# Mutations in a minibinder against a YdhG-like domain-containing protein

A loop tyrosine was the most distinctive residue of the site on the target, a YdhG-like domain-containing protein from the Bacteroidota/Chlorobiota group. It lay beside strands bearing methionine and phenylalanine side chains, with charged loops nearby. All structures and effects on binding described here were computed, not measured in a laboratory.

Target sequence: MKKSENEGVQNFLEEIKLVDADKSNMLIEIRDIILNTFPKTKEKVMYGGLVFFLNDEMFSGLFLNKKHVTLEFSTGYLMEDPKKALEGKGKYRRHLKILTTEDILNKEVSFFVRQAV

Starting binder sequence: LFEAIIAVGEQYDPNNPEEFFRQLDRIEERVRREVGANTREGRRLLRAVRDARELLELRVPELAEDAAEEEEQ

A model of the two together, with the target as the first chain:
């Protein structure tokens, strides 16, 4: 797990491991994909989850829900989605619901992350 | 003003989501009044308010859904 420059994020990451290890591991794996894809990403704890910025512009967020992890994209409406995996009815924002570790690959998280900026 | 937009999300309390919508509305009004909607900085700040409002709109239904499931158990 990559350490965060933001102390609040580092505390959040350590706290969620104590609550639900499986969902926390999924969130951390997706976080690593985001940080590896965009190494200059800044992260903050906002709205009860992690929100990711490049050049002071929000582009994605990660949230623990009771039964899944939500990965949202600020400009999801512009993304190629040939299998219609993205959810959301808003004007701009779309998201993926990740229920299992296998969903990270099966719903092609990396494919969407590469399009997020 | 940008820091104020960020602070809304950092201080978010899911038990009172309407207060945070009101905070974003007040920040947007300040941007239009003090910076202007048609300046480079104004457009940047209004985009940030839009992003924050949309994320808040996503989070409110998700958190209510989780709470309802807990009560059923």
């Amino acid at each position: 797990m990559k350490k965060s420059e933001n102390e609040g994020v580092q505390n959040f990451l350590e706290e969620i491991k104590l609550v639900d290890a499986d969902k926390s591991n999924m969130l951390i794996e997706i976080r690593d994909i985001i940080l590896n894809t965009f190494p200059k990403t800044k992260e903050k704890v906002m709205y009860g989850g992690l929100v990711f910025f490049l050049n002071d512009e929000m582009f994605s967020g990660l949230f623990l829900n009771k039964k899944h992890v939500t990965l949202e994209f600020s400009t999801g409406y512009l993304m190629e989605d040939p299998k219609k995996a993205l959810e959301g009815k808003g004007k701009y924002r779309r998201h993926l619901k990740i229920l299992t570790t296998e969903d990270i690959l099966n719903k092609e998280v990396s494919f969407f992350v590469r399009q997020a900026v | 003003l940008f820091e104020a937009i960020i602070a809304v999300g950092e201080q978010y309390d899911p038990n009172n989501p309407e207060e945070f919508f009101r905070q974003l509305d007040r920040i947007e009004e300040r941007v239009r009044r003090e910076v202007g909607a048609n300046t480079r900085e104004g457009r940047r700040l209004l985009r940030a308010v839009r992003d924050a409002r949309e994320l808040l709109e996503l989070r409110v239904p998700e958190l209510a859904e989780d709470a309802a499931e807990e009560e059923e158990q």

The 73-residue minibinder met this tyrosine, Tyr47, and its surroundings mainly through helices 1 and 3. Each trial mutated the best design so far, called the reference, and was compared with it.

Trial 1. Mutating binder isoleucine 6 to tyrosine and aspartate 51 to asparagine left predicted affinity essentially unaltered. In helix 1, Tyr6 kept the isoleucine's contacts with target Lys44, Met46 and Phe53, reached Met58 and hydrogen-bonded to the Asp56 backbone. In helix 3, Asn51 traded a backbone hydrogen bond to target Arg93 for contact with Met58. Gains and losses may have cancelled, and neither mutation was kept.

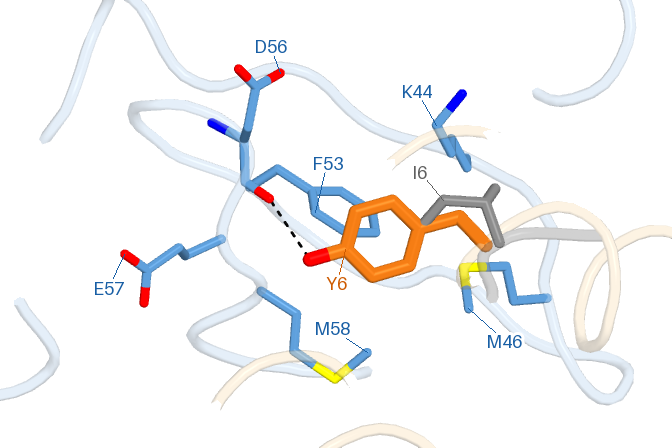
Isoleucine 6 to tyrosine near target Lys44, Met46, Phe53 and Asp56, with the old side chain gray, the new one orange and target residues blue. Throughout, dashed lines are the polar contacts of just the one model drawn; the text goes by what most predictions agree on, which may be fewer bonds.

Trial 2. Scoring binder leucine 58 to tyrosine suggested poorer binding. The ring preserved the leucine's contact with target Glu72 and added a hydrogen bond to His95, but binder Glu62 lost hold of target Thr70. The larger side chain may have shifted helix 3, and Leu58 stayed.

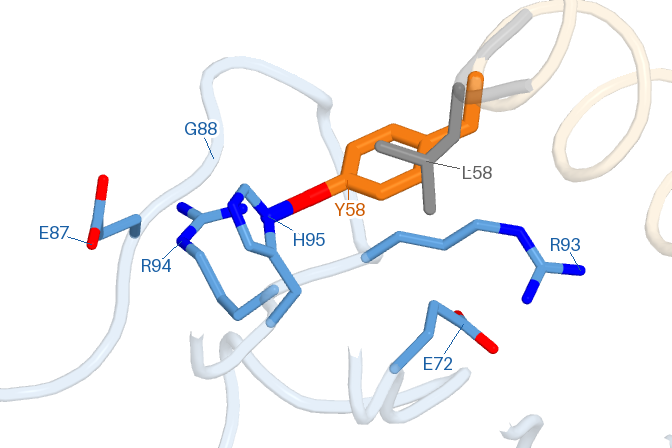
Leucine 58 to tyrosine near target Glu72 and His95.

Trial 3. With binder glycine 9 changed to valine and leucine 55 to glutamate, the model predicted a far weaker interface and no reliable complex. Gly9 had formed a backbone-to-backbone hydrogen bond with target Tyr47, while Leu55 had nestled among target Tyr47, Met58, Phe63, Glu72 and Arg93. Either crowding the backbone contact or burying a charge could have been responsible. Both were discarded.

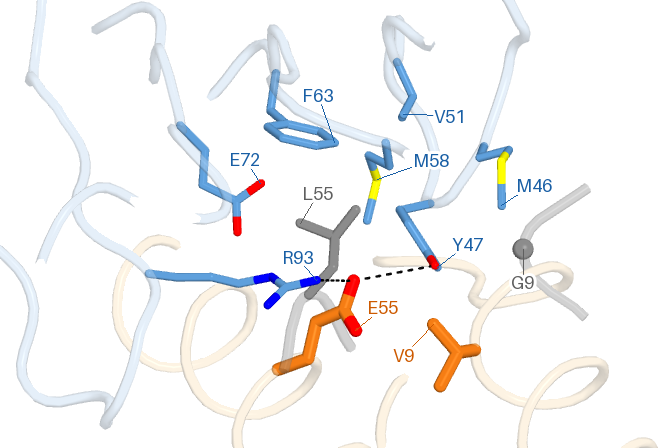
Leucine 55 to glutamate and glycine 9 to valine near target Tyr47, Met58 and Phe63.

Trial 4. For binder phenylalanine 2 to isoleucine with arginine 59 to valine, predicted affinity was compromised. Ile2 lost the ring's contact with target Asp56. Val59 touched target Tyr47 and Phe63, but its nonpolar side chain could not replace the arginine's hydrogen bond to the Tyr47 backbone. Either loss may have mattered, and the pair was dropped.

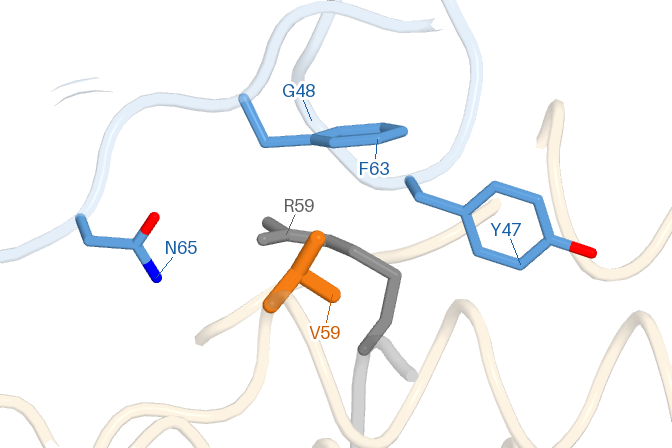
Arginine 59 to valine near target Tyr47 and Phe63.

Trial 5. Binder leucine 55 to tyrosine, combined with arginine 59 to valine, scored as binding more poorly. The model could not place the binder with confidence. Because Val59 had allowed a defined complex in trial 4, the tyrosine may have been too bulky for the space beside target Met58 and Phe63. The reference stood.

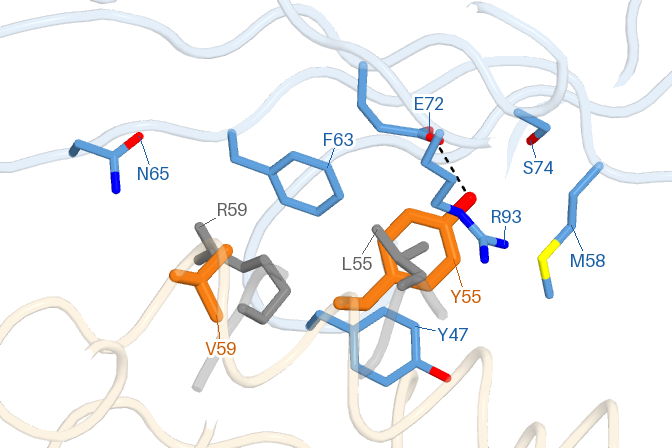
Leucine 55 to tyrosine and arginine 59 to valine near target Tyr47, Met58 and Phe63.

Trial 6. According to the model, binder arginine 44 to lysine with glutamate 70 to glycine left the interface about as strong. Arg44 had only grazed target Asp56, and Glu70 had rested against target Lys66. Neither replacement made lasting contact, suggesting that these helix 3 positions contributed little. Neither was kept.

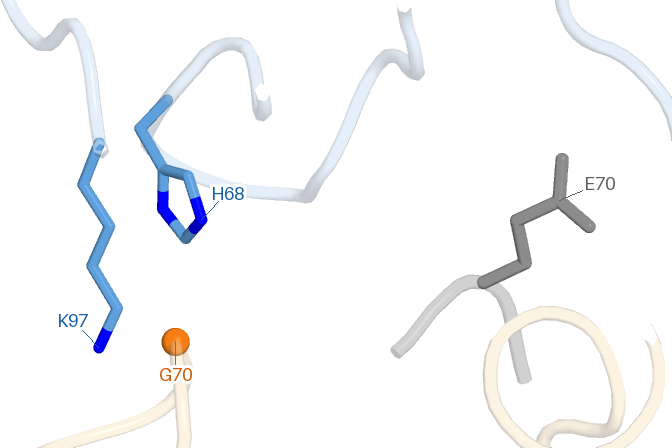
Glutamate 70 to glycine near target His68 and Lys97, with the old binder laid onto the new pose.

Trial 7. Mutating binder valine 8 to tyrosine and glutamate 62 to leucine severely compromised predicted affinity, and no dependable pose emerged. Val8 had brushed target Tyr47, and Glu62 had hydrogen-bonded to target Thr70. This trial could not distinguish crowding near Tyr47 from loss of the polar contact. Both were rejected.

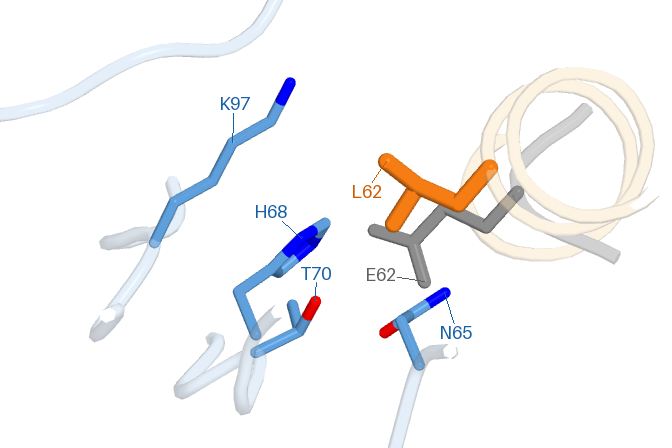
Glutamate 62 to leucine near target Asn65, His68 and Thr70.

Trial 8. Scoring binder isoleucine 6 to phenylalanine with arginine 50 to phenylalanine suggested poorer binding. Phe6 retained target Met46 and Phe53 but lost Lys44, while Phe50 lay against target Tyr92 as the arginine had. The salt bridge from binder Arg47 to target Glu57 also disappeared. The rings apparently added nothing to offset such losses, and neither was kept.

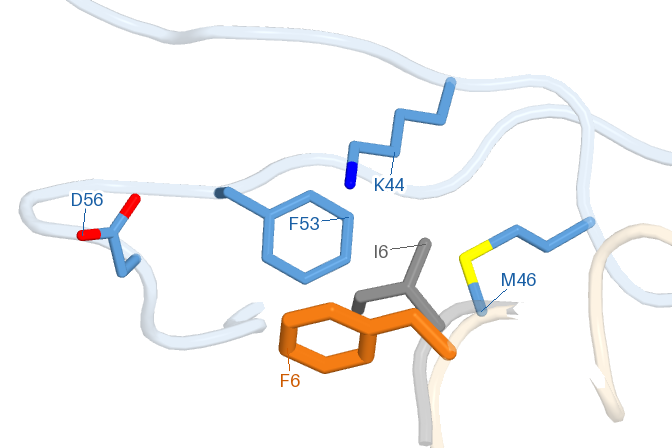
Isoleucine 6 to phenylalanine near target Lys44, Met46 and Phe53.

Trial 9. The model indicated that binder glutamate 70 to aspartate left interface strength essentially intact. The shorter acid no longer held target Lys66, a contact that again seemed dispensable. The reference was unchanged.

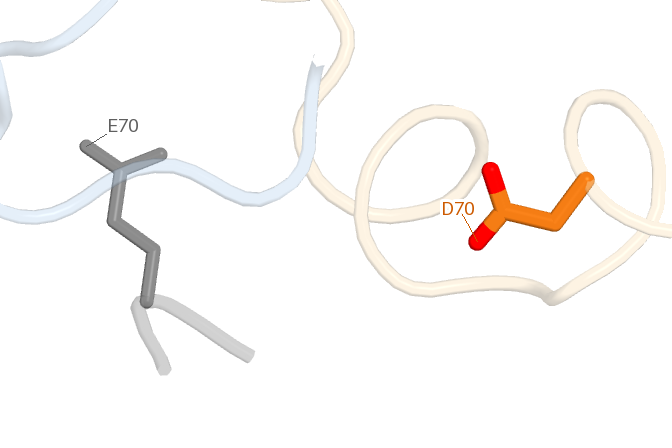
Glutamate 70 to aspartate, with the old binder laid onto the new pose and no target residue close enough to draw.

Trial 10. For binder glutamate 62 to leucine alone, predicted affinity was about the same. Leucine gave up the hydrogen bond to target Thr70 and only skimmed Asn65 and Thr70. The decline in trial 7 therefore probably arose from binder Tyr8, alone or in combination. Glu62 stayed.

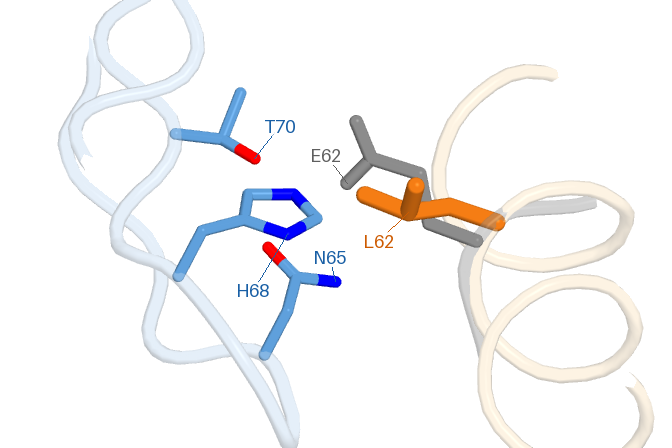
Glutamate 62 to leucine near target Asn65, His68 and Thr70.

Trial 11. Scoring binder phenylalanine 2 to tryptophan with glutamate 69 to leucine suggested better binding. The broader indole kept contact with target Asp56 and reached Phe53. Leu69 lay along target Lys66 and Lys67, though without the glutamate's backbone hydrogen bond. Target Asn65 exchanged its hydrogen bond with binder Asp66 for bonds with Arg59 and Glu62. Added nonpolar contact may have helped, but neither mutation was tested alone. This design became the reference.

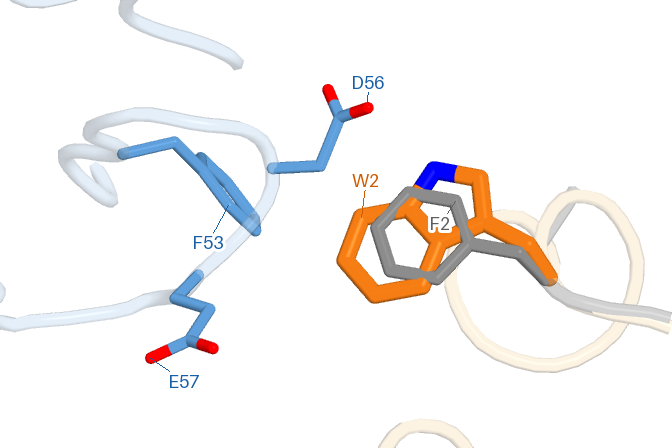
Phenylalanine 2 to tryptophan near target Phe53, Asp56 and Glu57.

Trial 12. With binder glutamate 54 changed to phenylalanine and glutamate 70 to glutamine, the modelled interface weakened. Phe54 touched target Glu72 and Arg93 but forfeited Tyr92 and the salt bridge to Arg93. Gln70 lost a salt bridge to target Lys66. Earlier tolerance at position 70 pointed tentatively to Glu54 as the more useful charge. Both glutamates stayed.

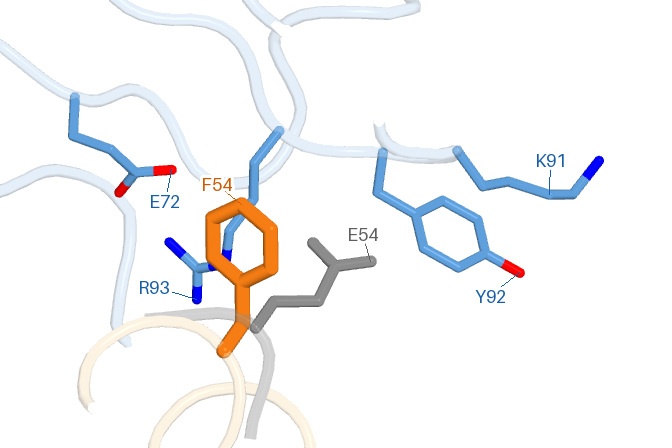
Glutamate 54 to phenylalanine near target Glu72, Tyr92 and Arg93.

Trial 13. Binder isoleucine 6 to asparagine with glutamate 62 to alanine greatly lowered predicted affinity. Polar Asn6 scarcely met target Lys44, Met46 and Phe53, and binder Trp2 lost its contacts too. Ala62 could not hydrogen-bond to target Asn65 or Thr70. Trial 10 hinted that loosening helix 1 was the larger cost, although the reference had since changed. Neither was kept.

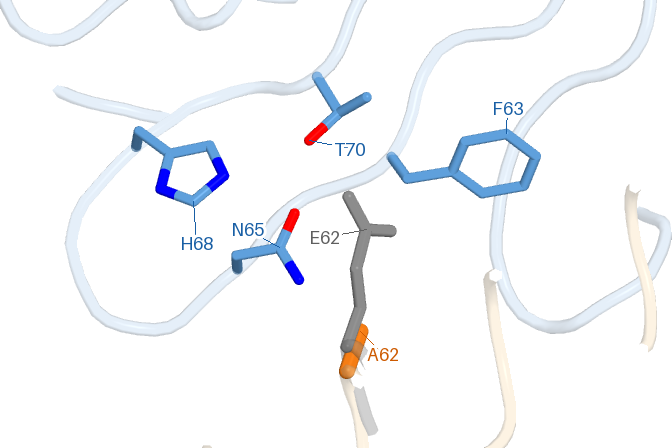
Glutamate 62 to alanine near target Asn65 and Thr70.

Trial 14. Scoring binder leucine 56 to valine suggested much poorer binding. Valine still touched target Tyr47, but binder Trp2, Arg47 and Glu54 lost target Phe53, Glu57 and Tyr92, respectively. The local contact did not explain so large an effect; a shorter, β-branched residue may have unsettled helix 3. Leu56 was retained.

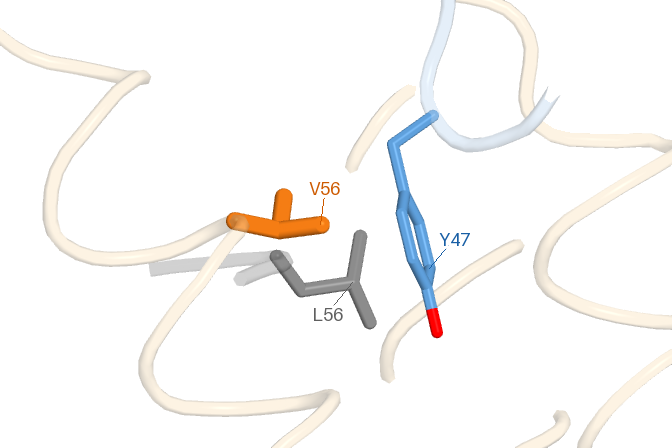
Leucine 56 to valine beside target Tyr47.

Trial 15. The model predicted that binder arginine 59 to glutamate would weaken the interface greatly. Hydrogen bonds to the target's Tyr47 backbone and Asn65 vanished, contact with Tyr47 and Phe63 became marginal, and binder Glu62 released target Thr70. A carboxylate cannot donate to a backbone carbonyl, which probably contributed. The mutation was rejected.

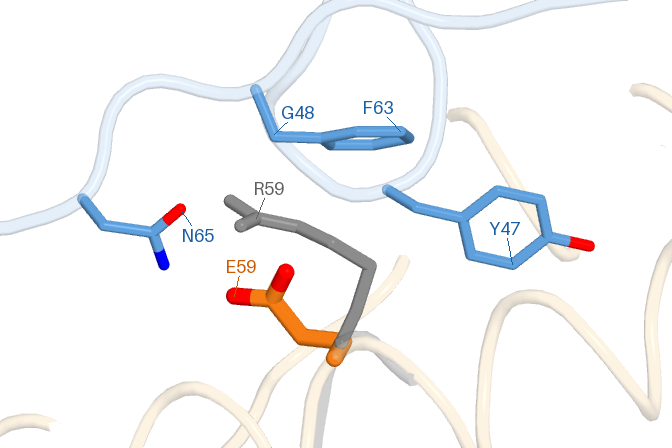
Arginine 59 to glutamate near target Tyr47, Phe63 and Asn65.

Trial 16. For binder arginine 59 to histidine, predicted affinity was compromised. Histidine kept contact with target Phe63 but bonded to neither Tyr47 nor Asn65. Together with the valine and glutamate variants, this suggested a need for both length and hydrogen-bond donors. Arg59 stayed.

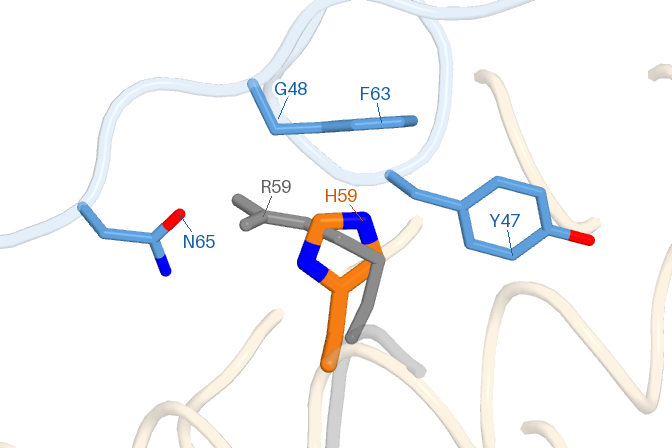
Arginine 59 to histidine near target Tyr47, Phe63 and Asn65.

Trial 17. Scoring binder alanine 52 to glycine suggested better binding. Both residues only brushed target Tyr47. Binder Leu58 gained contact with target Phe63, while Arg59 stopped leaning on Tyr47 but kept its backbone bond. Removing the methyl group may have let helix 3 settle differently, though the contacts offered no clear explanation. The mutation was kept.

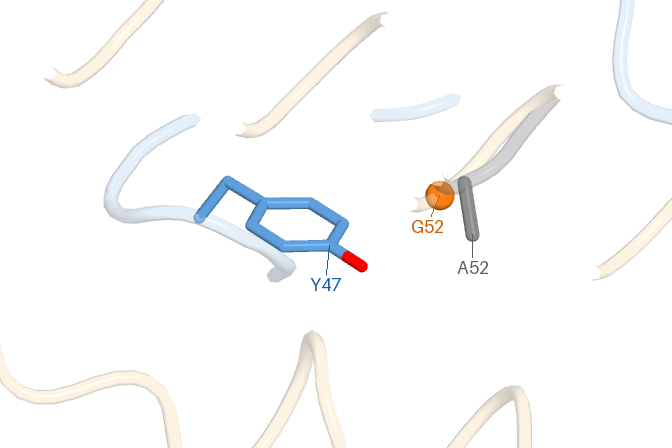
Alanine 52 to glycine beside target Tyr47.

The best design overall carried Trp2, Gly52 and Leu69. It had a confidently modelled interface and was predicted to bind far better than the starting design.

Final binder sequence: LWEAIIAVGEQYDPNNPEEFFRQLDRIEERVRREVGANTREGRRLLRAVRDGRELLELRVPELAEDAALEEEQ

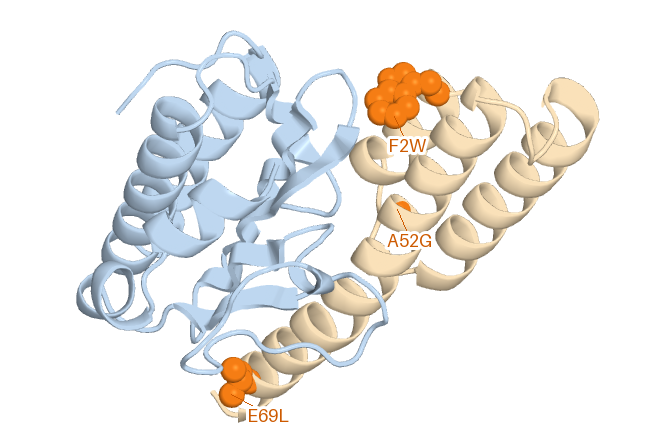
The final complex, with the target pale blue, the binder pale orange and side chains differing from the start as orange spheres.

Overall, the predictions favored a close fit around target Tyr47, supplied by the binder's Gly9 backbone, leucines at 55 and 56, glycine at 52 and the long hydrogen-bond donor Arg59. They favored leucine at binder position 58 near target Phe63 and Glu72, and, in paired trials, a large aromatic at 2 and a hydrophobic residue at 6 against the patch around target Phe53. At the rim, they leaned toward binder Glu54 opposite target Arg93 and Leu69 along target Lys66 and Lys67, while positions 44 and 70, and leucine at 62, made little difference. They disfavored shortening binder residues 56 or 59 and enlarging 58 to tyrosine. With less certainty, because these mutations came in pairs, they also disfavored bulk at 8 or 9, a small polar residue at 6, and a charge or large ring at 55.